Interviewer: The target is a GNAT family acetyltransferase from Eubacteriales: MGYKIEKVPMEEKENVLEIYEALKGSYGCTWDSDYPVIEDVVRDIHSGSLYGVFKDQELIAVAAAGKDDELAHLSCWDRSLKNACDLARVAVRADYQGRGMAKILITGIEKDGTERGFDGIRLIVGKKNPYAIKLYDSLGYLCCGEASMYGNEWFCYQKKL

The starting design is a 63-residue minibinder: MRSISLEELDKYKSVKVRISERNGSKRYRFFFFNKDNDPVAIMTVYDEEEYKELYELYKKKLQ

Co-folded model of the target and the binder:
Amino acid sequence: MGYKIEKVPMEEKENVLEIYEALKGSYGCTWDSDYPVIEDVVRDIHSGSLYGVFKDQELIAVAAAGKDDELAHLSCWDRSLKNACDLARVAVRADYQGRGMAKILITGIEKDGTERGFDGIRLIVGKKNPYAIKLYDSLGYLCCGEASMYGNEWFCYQKKL
Amino acid sequence: MRSISLEELDKYKSVKVRISERNGSKRYRFFFFNKDNDPVAIMTVYDEEEYKELYELYKKKLQ
């Protein structure tokens, strides 16, 4: 298996955006022409929060894992989590979808997050996205509530690390 | 409290606002750029009155 999980370097920013653009308009996707945009990619890379799966130096999948003050203020999270990481903008390149790339990436982020001292991972999933719901359920995430944010309705998912 | 303070604002070179719609509602995105013109912070607001307050707060850096 030749997949590597690494922080995404700035020279990959256009490839990241291409992966996002390919998902806009797909079933269950909550993204649109104004989100995510190149500025989101640059912010994620600049802060060191963007992880990627690479094969043969090609970027296959991405996810942002960092601190999100808006997510942190939701009331649904387990209060015993004192240093949680917030997961967002998970995307797999179209030709690798359905091959377990998101699972590989998120599992690697969980391992790195544990080593960095995070005690949990939090995220929101669009209620109309059954693939994401099934993915996080299979990875042992628990639905802990619902939220209205960003003009949409979400399930809140978390996992203790 | 999702706002960037005035003291924190001084470390950014400029701010841009992008107004768009999502699901029939207005969305206001503030992009904060460092001295190298990289967007290093982003704030998204859906409430118009909050947007107006933040616009006035960040006015001196807006492009």

Where do they meet?

Designer: The binder's three strands and nearby loops face an acidic stretch of the target, including D32, D34, E39 and D40. Target V37, V42, R43 and H46 lie alongside, with further contacts at E70 and the Y150–G151 loop. All structures and outcomes here come from computation, with no affinity measured. Each variant is compared with the incumbent, the best design so far.

Interviewer: How does binding shift, if at all, with N23→Y, R29→H and D38→V?

Designer: It is predicted to shift sharply downward, leaving no reliable pose. In the incumbent, binder R29 forms a salt bridge with target D40 and a hydrogen bond to the D34 backbone. Histidine, shorter and mostly neutral, probably cannot do both. Binder N23's bond to the target G151 backbone is also at stake, while D38 only grazes the target.

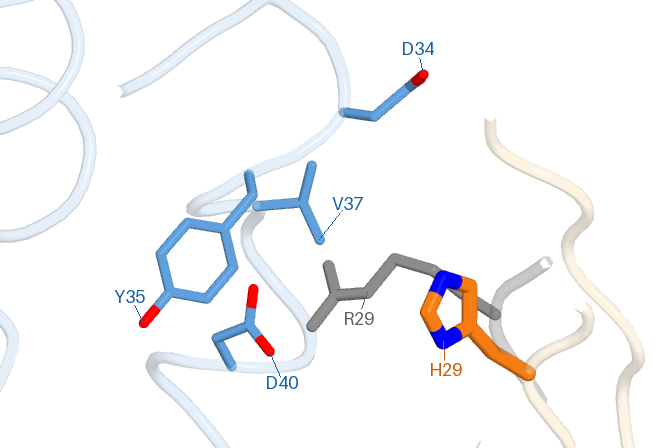
R29→H near target D34, Y35, V37 and D40, with the old side chain gray, the new one orange and target residues blue. Each close-up shows one of several predicted models, with close polar atoms joined by dashes; the text counts only contacts that most of the models share.

Interviewer: Pick the word for binding with R29→M and V40→A: stronger or weaker?

Designer: Much weaker, by prediction, with no settled placement. Methionine keeps much of arginine's length but offers target D40 no charge. Alanine shrinks the side chain resting against target H46. Either could matter.

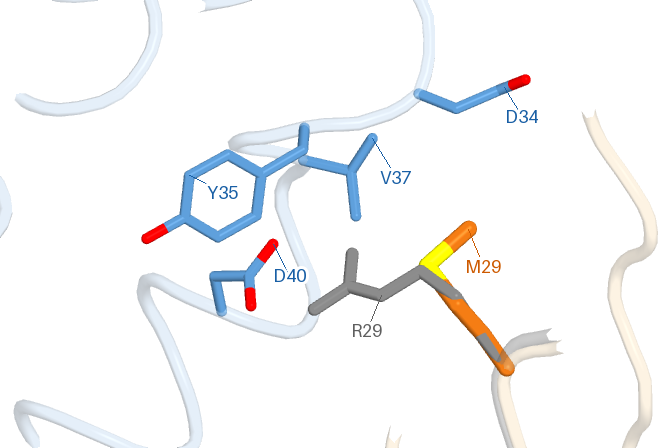
R29→M, overlaid on the earlier pose, near target D34, Y35, V37 and D40.

Interviewer: Your call on N34→H and Y46→L: keep, cut or indifferent?

Designer: Cut; modelled binding worsens greatly. Binder L46 still touches target Y150 but lacks tyrosine's hydrogen bond to its backbone. Binder position 34 goes from skimming target H46 to no lasting contact. Binder R27 gains contact with target Y35 and Y150 but loses its D32 salt bridge, and binder R22 loses its bond to Y150. Lost polar contacts may explain the drop.

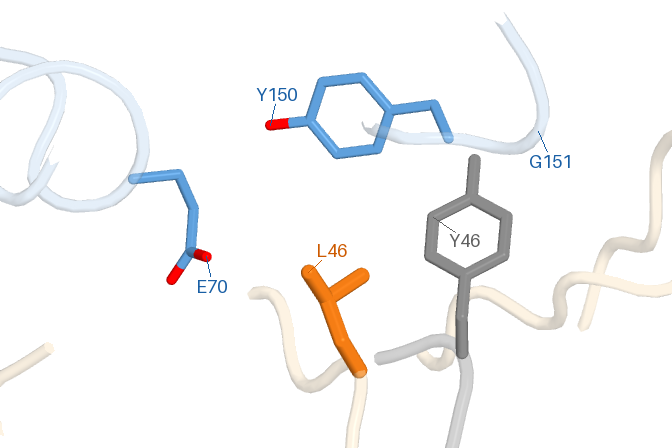
Y46→L near target E70, Y150 and G151.

Interviewer: Would swapping the incumbent for F31→V, P39→L and Y46→I be an improvement?

Designer: No, a large predicted setback, and the pose becomes uncertain. Binder F31 lies against target V37 and E39, which valine may not reach. Binder P39 nestles against target E39 and V42 and bonds backbone to backbone with R43; leucine could loosen that loop. Isoleucine, meanwhile, lacks the hydroxyl of binder Y46.

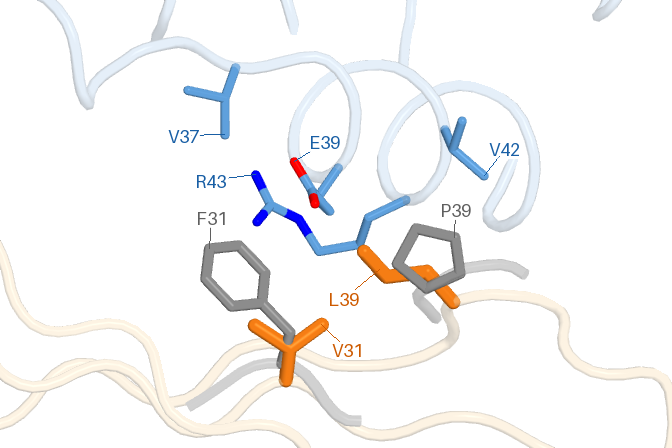
P39→L and F31→V near target V37, E39, V42 and R43.

Interviewer: Does the variant with R22→W, R27→E and V40→F bind more tightly or more loosely?

Designer: Far more loosely, the model suggests, with no dependable pose. Binder R22 pairs with target D32, and binder R27 with D32 and D34. Removing both positive charges and adding a negative one plausibly repels this patch. Phenylalanine might also crowd target H46.

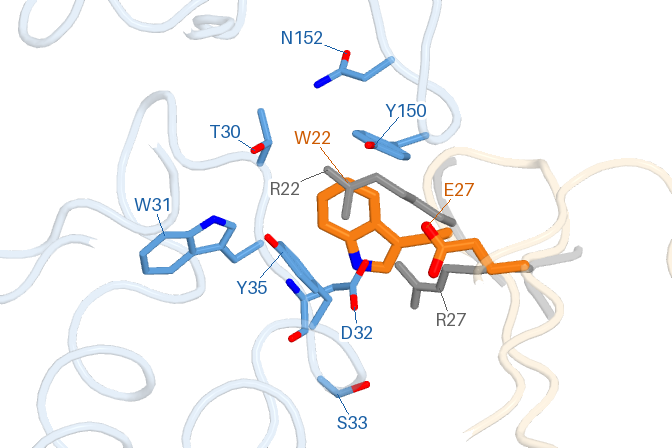
R22→W and R27→E, overlaid on the earlier pose, near target T30, D32, Y35 and Y150.

Interviewer: Predict the effect of R2→H and P39→F on complex formation.

Designer: It is predicted to be strongly disfavoured, with no convincing arrangement. Histidine is unlikely to keep binder R2's salt bridge with target E70. Binder P39 again gives way to something bulkier, which may fit poorly beside target V42.

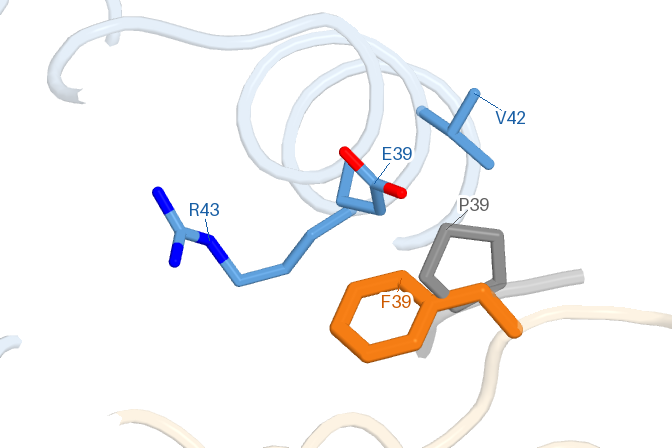
P39→F near target E39, V42 and R43.

Interviewer: Which way does binding shift with R29→L, V40→I and A41→P?

Designer: Steeply downward in the prediction, and no clear pose emerges. Leucine cannot supply binder R29's polar contacts. Isoleucine is a modest enlargement beside target H46. Binder A41 merely brushes target R43, but proline removes a backbone hydrogen-bond donor and could disrupt the third strand.

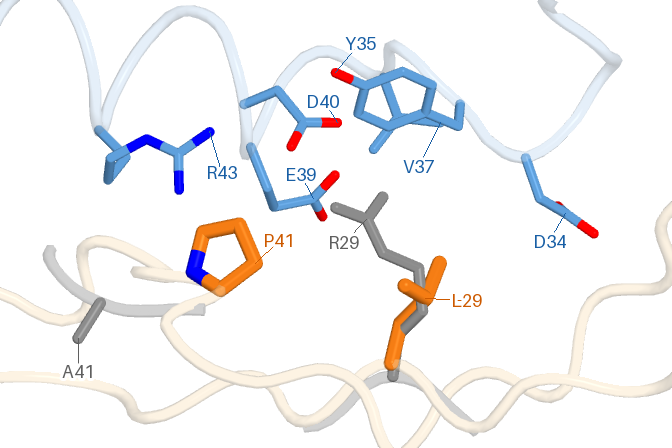
R29→L and A41→P, overlaid on the earlier pose, near target D34, D40 and R43.

Interviewer: Stronger or weaker with R22→L, R29→S and F31→I?

Designer: Predicted to be much weaker, without a trustworthy pose. The replacements remove the charges facing target D32 and D40 and the ring against target V37 and E39. Serine is polar, but probably too short to stand in for binder R29.

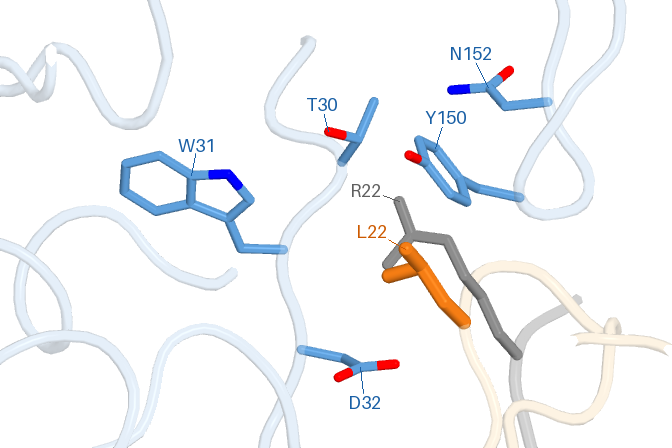
R22→L near target T30, W31, D32, Y150 and N152.

Interviewer: Keep, cut or indifferent on R22→N and T44→D?

Designer: Indifferent; computed binding is about flat, so the incumbent stays. Binder N22 makes only glancing contacts, giving up the salt bridge with target D32 and the bonds to the T30 and Y150 backbones. Binder position 44 loses its faint touch on target E70, and binder R27 its bridge to D34. The contacts don't explain the tolerance, but R22 looks dispensable.

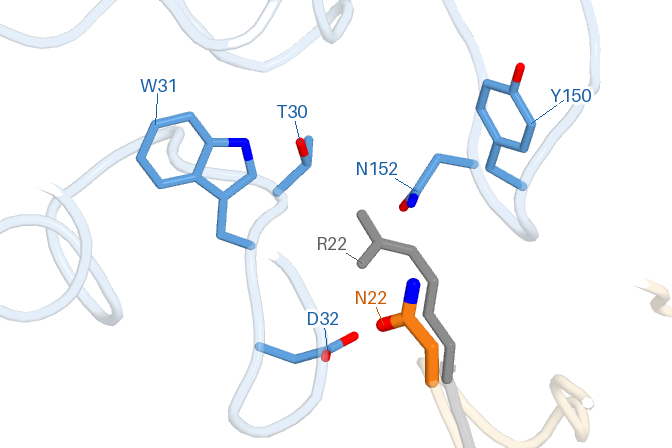
R22→N near target T30, W31, D32, Y150 and N152.

Interviewer: Would swapping in R18→Q and V40→T improve on the incumbent?

Designer: Yes, a predicted improvement, and both carry forward. Binder position 18 trades a salt bridge with target E39 for close contact with D34 and a hydrogen bond to its backbone. Binder T40, valine's shape with a hydroxyl, still meets target H46. Binder S25 now engages target Y150 and the G151 backbone. These gains seem to outweigh some lost contacts and binder R29's approach to the like-charged target R43, though neither replacement can be credited alone.

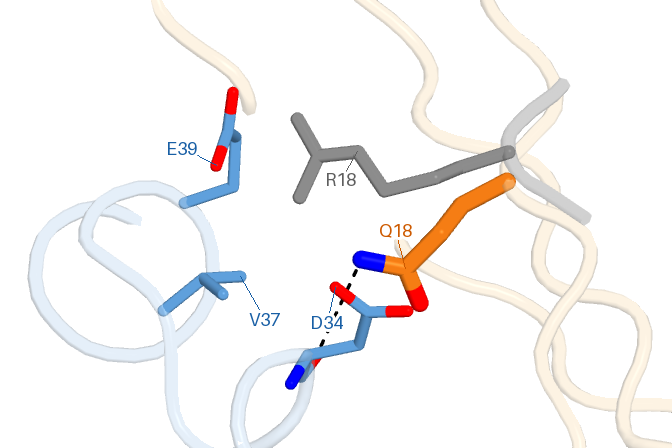
R18→Q near target D34, V37 and E39.

Interviewer: Tighter or looser with F31→Y, I42→M and Y46→S?

Designer: Much looser, as modelled. Binder Y31 gains a hydrogen bond to target D40 but leaves V37. Binder M42 touches only target R43, where isoleucine also covered E39 and D40. Binder Y46, which in this incumbent bonds to target E70 and leans on Y150, becomes a serine with no persistent contact. Binder S20 and S25 lose hydrogen bonds too. The new contacts apparently cannot make up for all this.

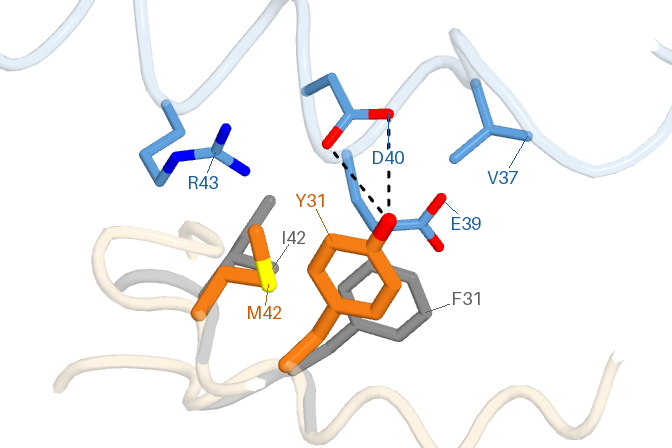
F31→Y and I42→M near target V37, E39, D40 and R43.

Interviewer: What do S20→R, I42→W and Y46→R do to complex formation?

Designer: They are predicted to disfavour it heavily, and the binder finds no definite position. Small binder S20 hydrogen-bonds to target D34, so arginine may have the charge for that spot without the room. Tryptophan could overfill binder I42's place, and arginine at 46 gives up the ring against target Y150.

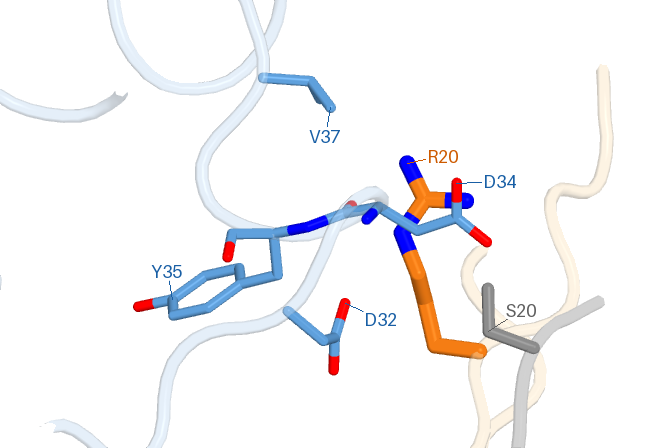
S20→R, overlaid on the earlier pose, near target D32, D34, Y35 and V37.

Interviewer: Does binding shift with R2→K, R22→K and F33→Y?

Designer: It is predicted to shift upward, and this becomes the incumbent. Binder Y33 keeps phenylalanine's contact with target E39 and adds a hydrogen bond, a natural pairing of hydroxyl and carboxylate. Binder K22 bonds to the target T30 backbone and lies against Y150, where arginine had been making only light contact. Binder K2 loses a backbone bond to target D69. Elsewhere, binder E21 and R29 gain bonds to target Y150 and D34, while binder R27 loses its D32 bridge. The added hydrogen bonds may be responsible, but the credit belongs to the set.

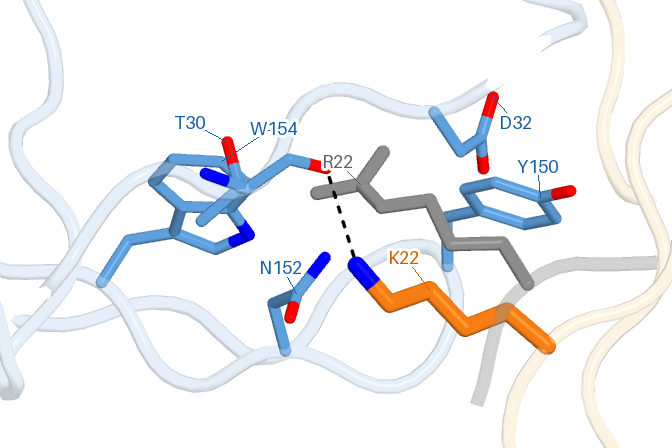
R22→K near target T30, D32, Y150, N152 and W154.

Interviewer: Stronger or weaker with S3→K and L6→K?

Designer: Neither; about equal in the prediction, so they are not kept. Neither binder position holds a contact before or after. Positive charge away from the interface seems to buy little, even against an acidic site.

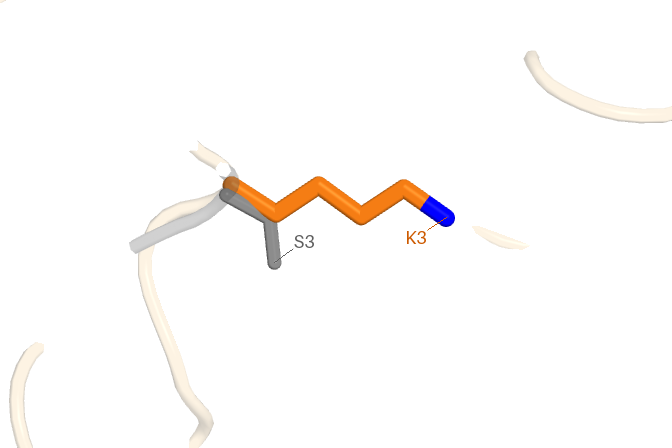
S3→K, with no target residue close enough to draw.

Interviewer: Your call on M1→G and L54→Q?

Designer: Indifferent; expected binding is flat, and the incumbent stands. Binder M1 rests on target E70 and H73, with a backbone bond to H73, whereas glycine just grazes D69. That suggests the terminal contact contributes little. Binder position 54, in a helix, stays off the target.

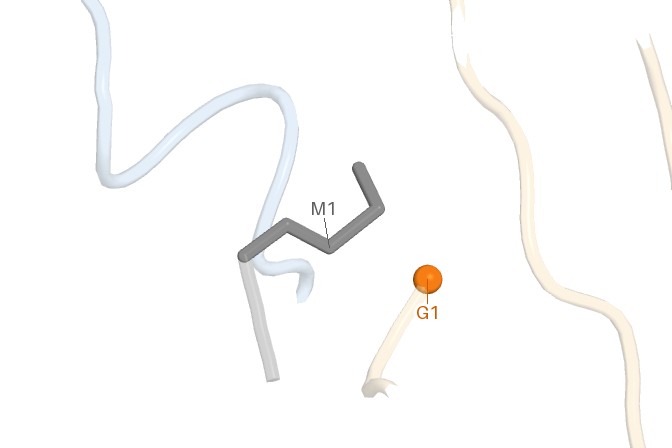
M1→G, with the old binder overlaid on the new pose and no target residue close enough to draw.

Interviewer: Would swapping to Y46→Q and Y55→K be a step up?

Designer: No, a lateral change by prediction, and neither is adopted. Binder Q46 gives up tyrosine's contacts with target E70 and M149, but still touches Y150 and bonds to its backbone. Neighbouring contacts rearrange, and binder position 55 remains outside the interface. So a ring at 46 appears optional, perhaps provided the side chain can both lie against the target and hydrogen-bond.

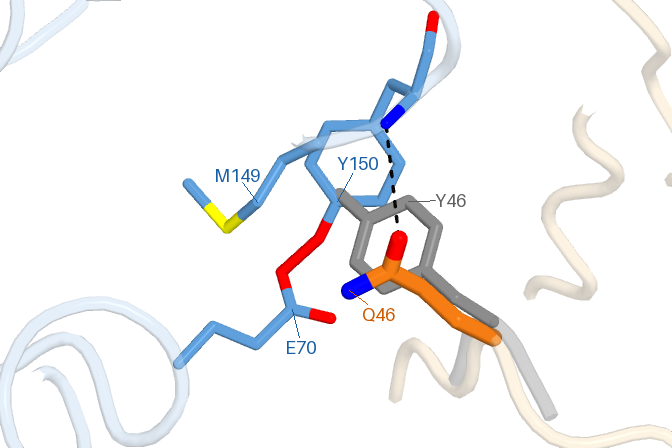
Y46→Q near target E70, M149 and Y150.

Interviewer: Tighter or looser with M1→I, R29→E and A41→G?

Designer: Far looser in the model, with no credible pose. Binder R29 here touches target Y35 as well as holding D34 and D40, and glutamate would put a negative charge between those aspartates. Glycine may also loosen the strand near target R43. Binder M1 is a less likely cause, since it tolerates glycine.

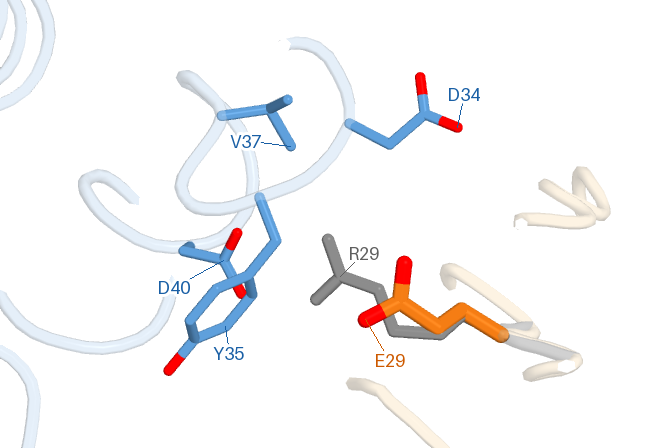
R29→E, overlaid on the earlier pose, near target D34, Y35, V37 and D40.

Interviewer: Which design comes out best?

Designer: The one carrying R18→Q, V40→T, R2→K, R22→K and F33→Y. It is predicted to bind far better than the start, with a confidently modelled interface: MKSISLEELDKYKSVKVQISEKNGSKRYRFFFYNKDNDPTAIMTVYDEEEYKELYELYKKKLQ

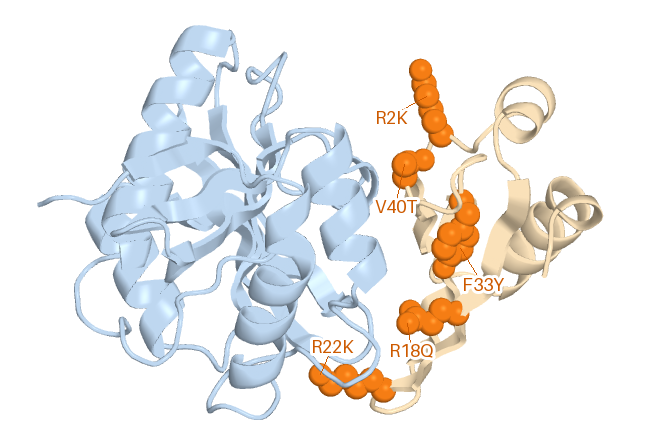
The final complex, with the target pale blue, the binder pale orange and side chains that differ from the start as orange spheres.

Interviewer: What does this target want from a binder?

Designer: The predictions favor arginine at binder position 29, reaching target D40 and the D34 backbone. Every variant replacing it loses its pose, though none changes it alone. Around it they favor hydrogen-bonding side chains: binder Q18 and S20 at target D34, Y33 at E39, K22 at T30, and N23 and S25 at G151.

They also favor a close fit from binder F31, P39 and I42 along the target's E39–R43 stretch, threonine at 40 against target H46, and tyrosine or glutamine at 46 beside target Y150. Binder positions 1, 3, 6, 54 and 55 look forgiving.

What to avoid is inferred from combined replacements: acids at binder 27 or 29, extra bulk at 20, 39 or 42, proline or glycine at 41, and a small or purely aliphatic side chain at 46.